Scientist: Which surface does this nanobody cover?

Colleague: A patch of strands and a neighboring loop on a PemK/MazF family toxin from Flavobacteriales. Structures and binding changes here are all computed, with nothing measured at the bench.

Scientist: The target reads: MAFNRGDIIEIVFELPYNESSKPHPVIIISNDDVYEQDGLYICVMITHMKSKDQYTFEITDEMLVKQGDGEFSQARCHLITNVSDEDIITNGNRNSMKLNFIERLVTHIETVALR

The starting binder reads: QVQLVESGGGLVQAGGSLRLSCAVSGRSDSIAIYGWFRQAPGKEREFVAGIIVALGETYVADSAKGRFTISRDNAKNSVYLQMDSLKPEDTALYYCAALRGWSIRMRSPGNSYDYWGQGTQVTVSS

Numbering runs sequentially along each chain, with no antibody scheme. What about the binder swaps T58Y, R107I and P109L?

Colleague: Thr58 in CDR2 grazes target Lys22. In CDR3, Arg107 forms a salt bridge with target Glu14, and Pro109 lies against target Pro16 and Tyr17. The mutant scores far below the start, with no reliable placement. Losing both a charge pair and a rigid proline may unsettle CDR3.

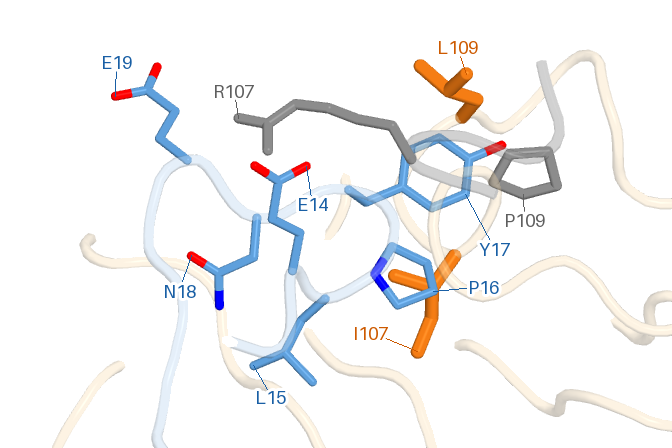
R107I and P109L overlaid on the earlier pose near target Glu14 to Glu19, with old side chains gray, new ones orange and target residues blue. Only one of the repeated predictions is pictured each time, with dashes for its possible hydrogen bonds; the text counts only contacts that most of the models share.

Scientist: And L99K, W102P and P109S, all in CDR3?

Colleague: Leu99 has no lasting contact, Trp102 covers target Phe13 and Leu79, and Pro109 meets the target loop. The predicted effect is strongly negative, and the docking is uncertain. Proline probably cannot replace tryptophan's broad hydrophobic face.

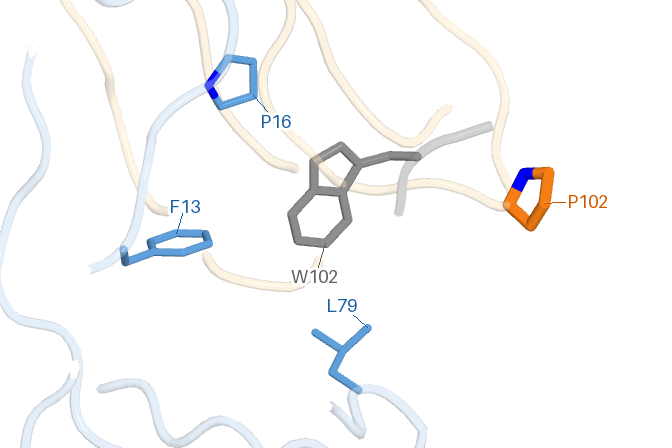
W102P overlaid on the earlier pose by target Phe13, Pro16 and Leu79.

Scientist: I52F, Y59K and S108L?

Colleague: In CDR2, Ile52 rests on target Phe13 and Pro16, and Tyr59 on Leu15 and Pro16. Ser108 brushes target Tyr17. This scores far below the start, without a dependable pose. Crowding at 52 or the lost ring at 59 could be responsible.

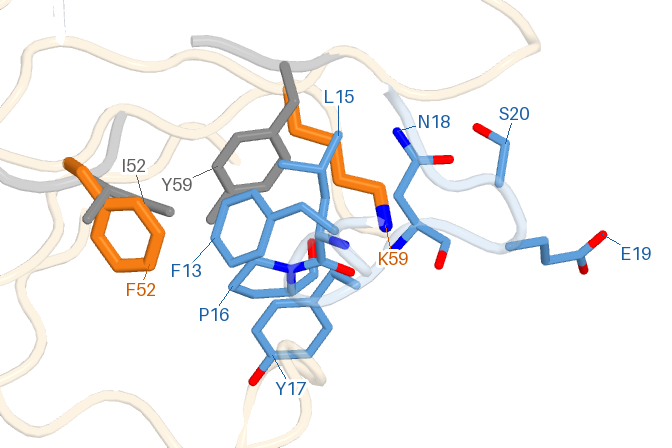
Y59K and I52F overlaid on the earlier pose near target Phe13, Leu15 and Pro16.

Scientist: What does E57L do alone?

Colleague: Glu57 in CDR2 forms a salt bridge with target Lys22. The mutant scores above the start and becomes the current lead. Leu57 settles against target Phe13, while binder Tyr59 and Asn111 gain hydrogen bonds to target Pro16 and Tyr17. Covering an aromatic ring seems worth more here than the charge pair.

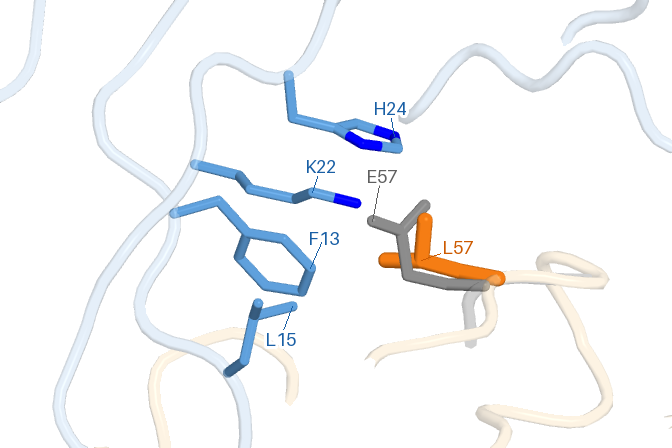
E57L among target Phe13, Leu15, Lys22 and His24.

Scientist: Then I104P, N111F and S112P in CDR3?

Colleague: Ile104 contacts target Met45, Leu79, Ile80 and Thr81. Asn111 has that bond to Tyr17, which Ser112 skims. The predicted effect is sharply negative, with no trustworthy pose. Two new prolines may distort the loop.

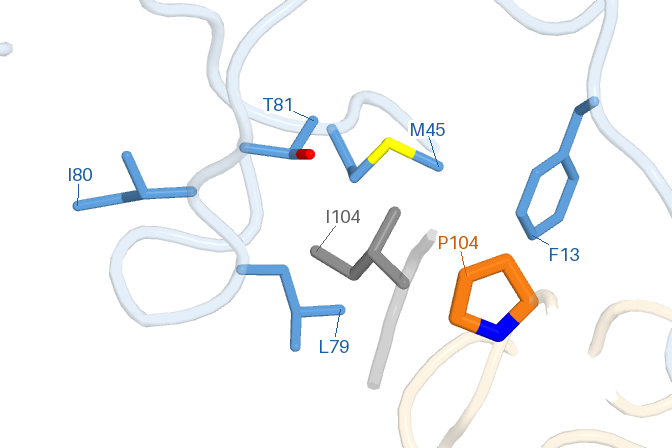
I104P overlaid on the earlier pose by target Met45, Leu79, Ile80 and Thr81.

Scientist: G101S with W102P and P109S?

Colleague: Gly101 has no stable partner, while Trp102 covers target Phe13 and Leu79, and Pro109 meets the target loop. It scores far below the current lead and finds no clear placement. The recurring pair of swaps looks suspect, but I cannot separate them.

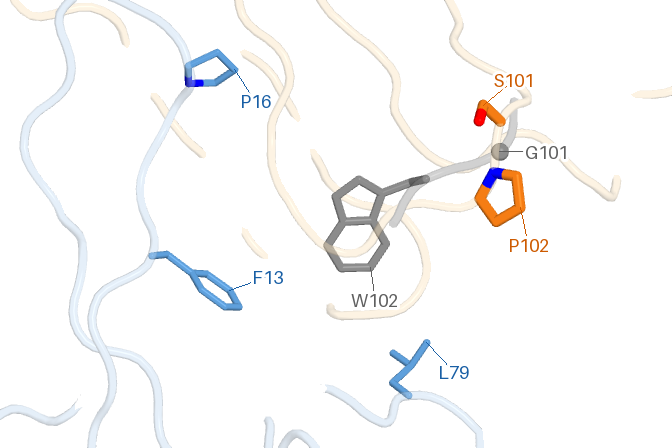
W102P and G101S near target Phe13, Pro16 and Leu79.

Scientist: How about A54W, L55H and I104V?

Colleague: In CDR2, Ala54 and Leu55 hydrogen-bond through their backbones to target Arg76 and Thr47. Leu55 also touches target Phe13, and shares Met45 and Leu79 with Ile104. The predicted effect is heavily negative, leaving the pose unresolved. Added bulk and polarity probably suit this hydrophobic patch poorly.

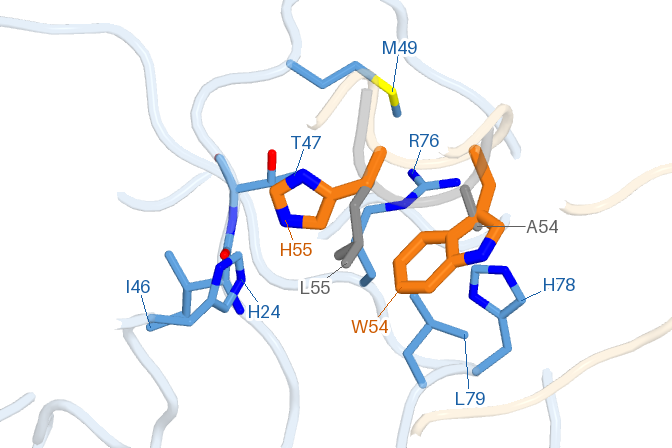
L55H and A54W overlaid on the earlier pose near target Thr47, Arg76 and Leu79.

Scientist: Y59N, R105W and Y113T?

Colleague: Tyr59 lines target Leu15, Pro16 and Asn18. In CDR3, Arg105 pairs with target Asp87, and Tyr113 leans on Tyr17. The mutant scores below the current lead. Asn59 keeps the hydrogen bond to Pro16 but covers less, and the other two barely reach the target. The salt bridges to Asp87 and Glu14 both vanish, which likely contributes.

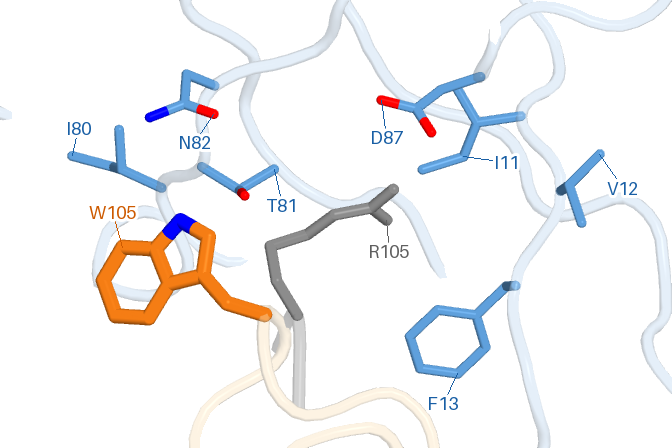
R105W near target Ile80, Thr81, Asn82 and Asp87.

Scientist: And I104Q, R105N and Y113F?

Colleague: These replace the contacts with the target's Met45 patch, Asp87 and Tyr17, respectively. Here the predicted effect is negative. Gln104 moves to target Phe13, Asn105 hydrogen-bonds to Thr81, and Phe113 stays on Tyr17. That hydrogen bond apparently cannot repay the lost packing and charge pair.

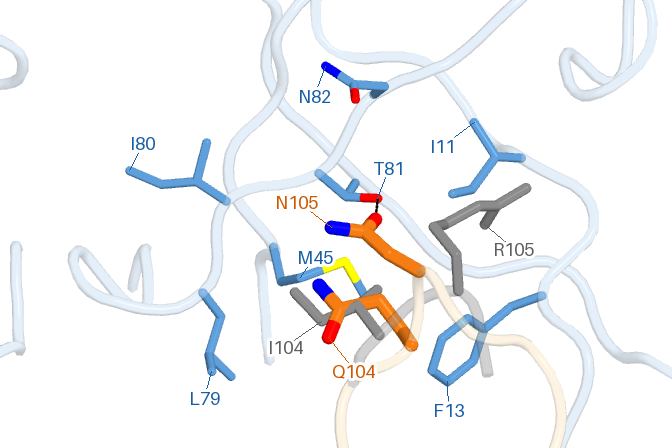
I104Q and R105N near target Phe13, Met45 and Thr81.

Scientist: What about I52Y by itself?

Colleague: Ile52 sits against target Phe13 and Pro16. The mutant scores far below the current lead, with no credible docking. This swap suffices for the drop, suggesting the space is too tight for an aromatic ring.

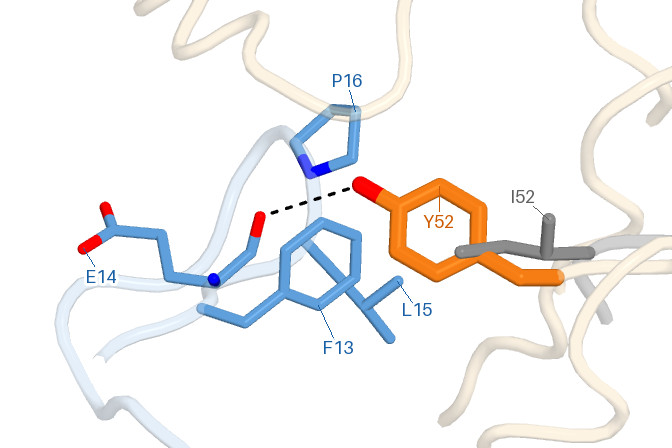
I52Y beside target Phe13 to Pro16.

Scientist: G56W, Y59Q and N111G?

Colleague: Gly56 in CDR2 grazes target Met49, while Tyr59 and Asn111 hydrogen-bond to the target loop. A large negative effect is predicted, and no firm pose emerges. Tryptophan might crowd the turn, and glutamine lacks tyrosine's flat face.

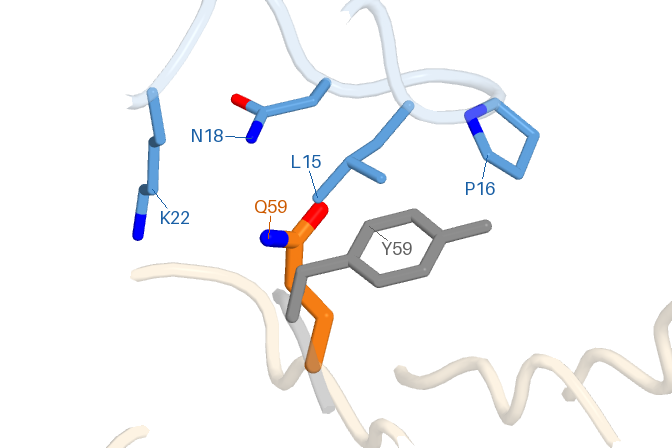
Y59Q near target Leu15, Pro16, Asn18 and Lys22.

Scientist: I33F, A54P and Y59K?

Colleague: Ile33 in CDR1 touches target Pro16, Ala54 meets Arg76 and Leu79, and Tyr59 lines the target loop. This scores below the current lead. Phe33 adds target Tyr17, Pro54 keeps its contacts, and Lys59 pairs with target Glu19. But the binder shifts, and its Phe37 leaves Tyr17 and Ile104 leaves Leu79, perhaps outweighing the gains.

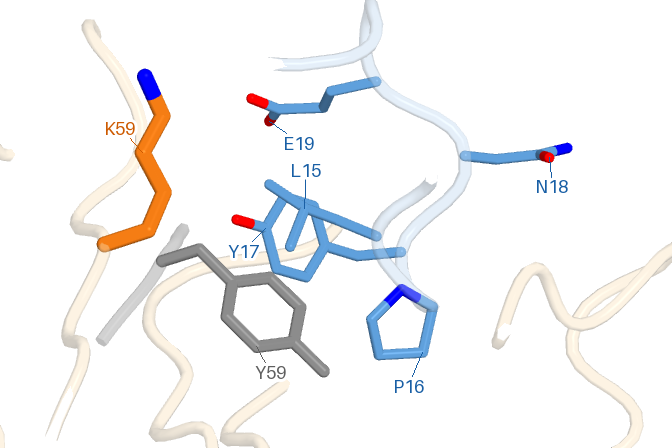
Y59K beside target Leu15 to Glu19.

Scientist: L55T, W102F and R107G?

Colleague: Leu55 and Trp102 both cover target Phe13 and Leu79, and Arg107 pairs with Glu14. The predicted effect is severely negative, with no convincing placement. Shrinking all three probably strips away too much interface.

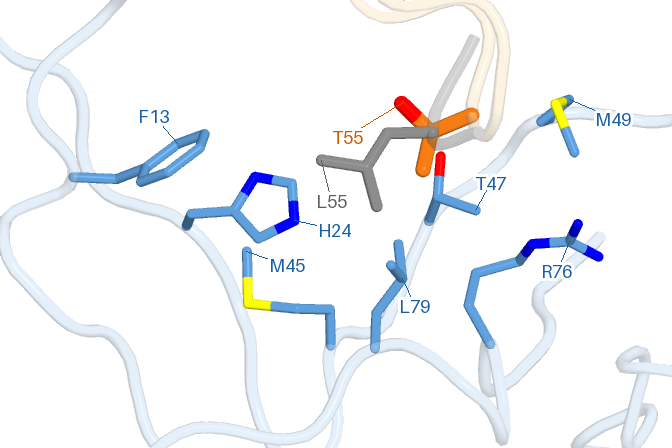
L55T overlaid on the earlier pose near target Phe13, Met45, Thr47 and Leu79.

Scientist: S30R, S108M and Y113A?

Colleague: Neither Ser30 in CDR1 nor Ser108 has a steady contact now, while Tyr113 rests on target Tyr17. The mutant scores above the current lead and replaces it. Met108 lies against Tyr17, Ala113 only skims it, and Arg30 stays free. Binder Trp102 also reaches target Pro16. Methionine may take over covering Tyr17, though no swap is isolated.

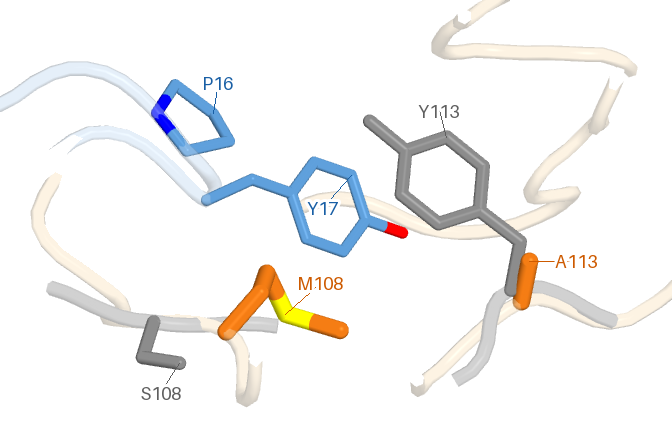
Y113A and S108M by target Pro16 and Tyr17.

Scientist: T58P alone?

Colleague: Thr58 now hydrogen-bonds through its backbone to target Lys22. The predicted effect is neutral, so the current lead stays. That bond and Trp102's contact with target Pro16 disappear, while binder Asp62 gains a bond to target Ser20, plausibly an even trade.

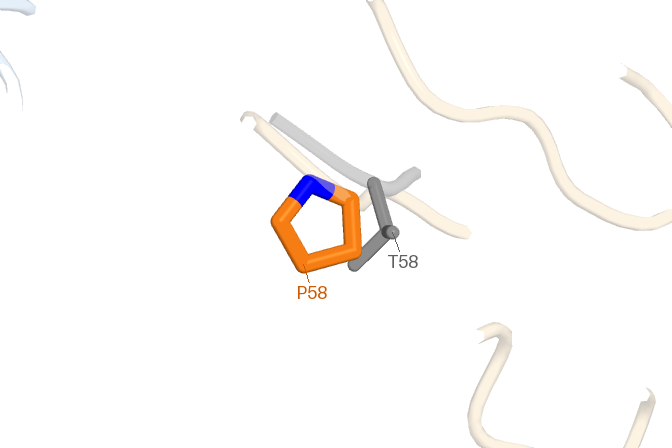
T58P, with no target residue near enough to draw.

Scientist: G56D, L57P and G110H?

Colleague: Gly56 brushes target Met49, Leu57 covers Phe13, and Gly110 in CDR3 grazes Tyr17. It scores below the current lead. Asp56 meets Met49 and His110 bonds to Tyr17's backbone, but Pro57 leaves Phe13, which may be the greater cost.

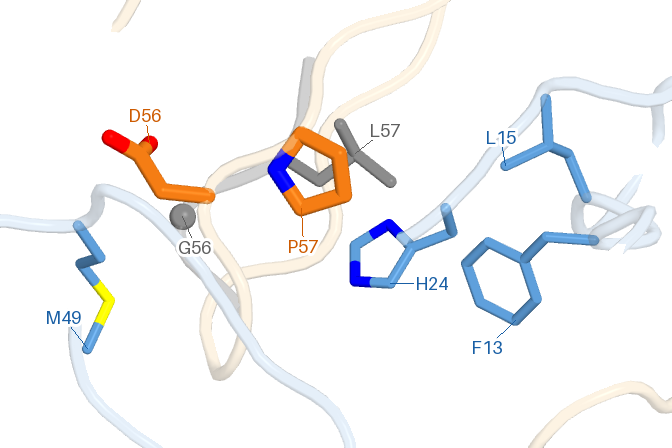
L57P and G56D near target Phe13, Leu15, His24 and Met49.

Scientist: I52G, L57Y and R107S?

Colleague: Ile52 and Leu57 share target Phe13, and Arg107 pairs with Glu14. This mutant falls far below the current lead, without a reliable pose. Glycine may leave a hollow at 52, though the other swaps could matter too.

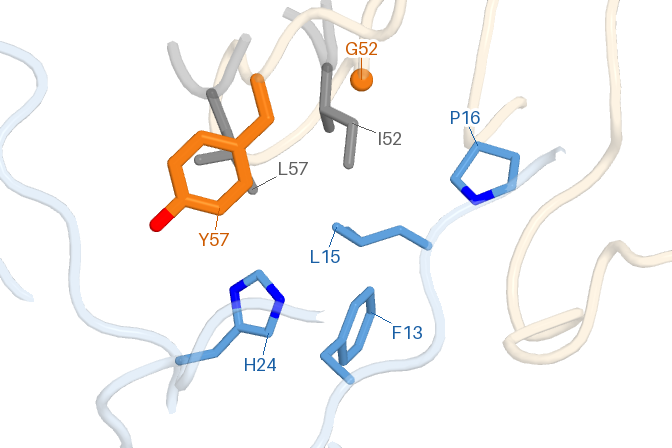
L57Y and I52G near target Phe13, Leu15, Pro16 and His24.

Scientist: S28T, T58P and L99E?

Colleague: Ser28 in CDR1 has no steady partner, Thr58 bonds to target Lys22, and Leu99 barely reaches Tyr17. The predicted effect is positive, making this the current lead. Glu99 hydrogen-bonds to Tyr17, as does Met108's backbone, while Thr28 and Pro58 make no lasting contact. Since T58P alone is neutral, glutamate accepting a bond from the tyrosine is the likeliest, though unproven, explanation.

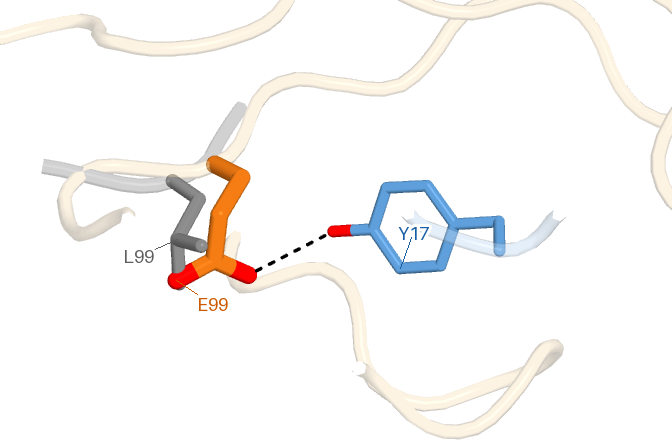
L99E beside target Tyr17.

Scientist: Which design is best overall?

Colleague: That last one, carrying S28T, S30R, E57L, T58P, L99E, S108M and Y113A. It scores far above the start, with a confidently predicted interface: QVQLVESGGGLVQAGGSLRLSCAVSGRTDRIAIYGWFRQAPGKEREFVAGIIVALGLPYVADSAKGRFTISRDNAKNSVYLQMDSLKPEDTALYYCAAERGWSIRMRMPGNSADYWGQGTQVTVSS

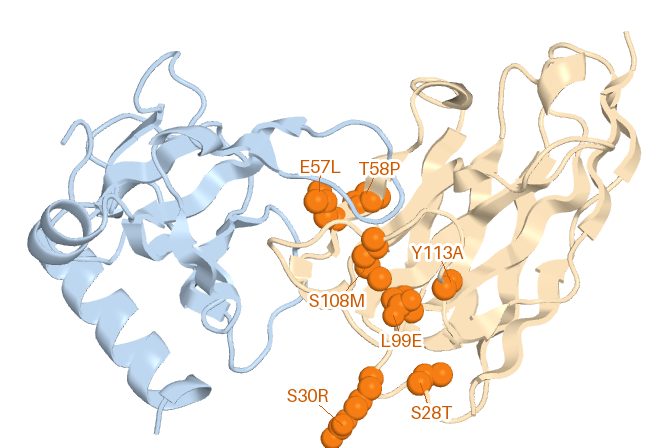
The final complex, target pale blue and binder pale orange, with changed side chains as orange spheres.

Scientist: So what does this target want?

Colleague: The predictions favor hydrophobic cover over target Phe13, Met45 and Leu79, from binder Ile52, Leu55, Leu57, Trp102 and Ile104. Along the target loop, they favor Tyr59 against Pro16, and Tyr17 surrounded by binder Ile33, Phe37, Phe47 and Met108, with Glu99 as a hydrogen-bond partner. Binder Arg105 and Arg107 supply positive charges for target Asp87 and Glu14.

Avoid an aromatic ring at 52, the clearest warning. On the weaker evidence of combined swaps, also avoid replacing Pro109 or those arginines, or putting prolines, polar groups or smaller side chains in the hydrophobic cluster.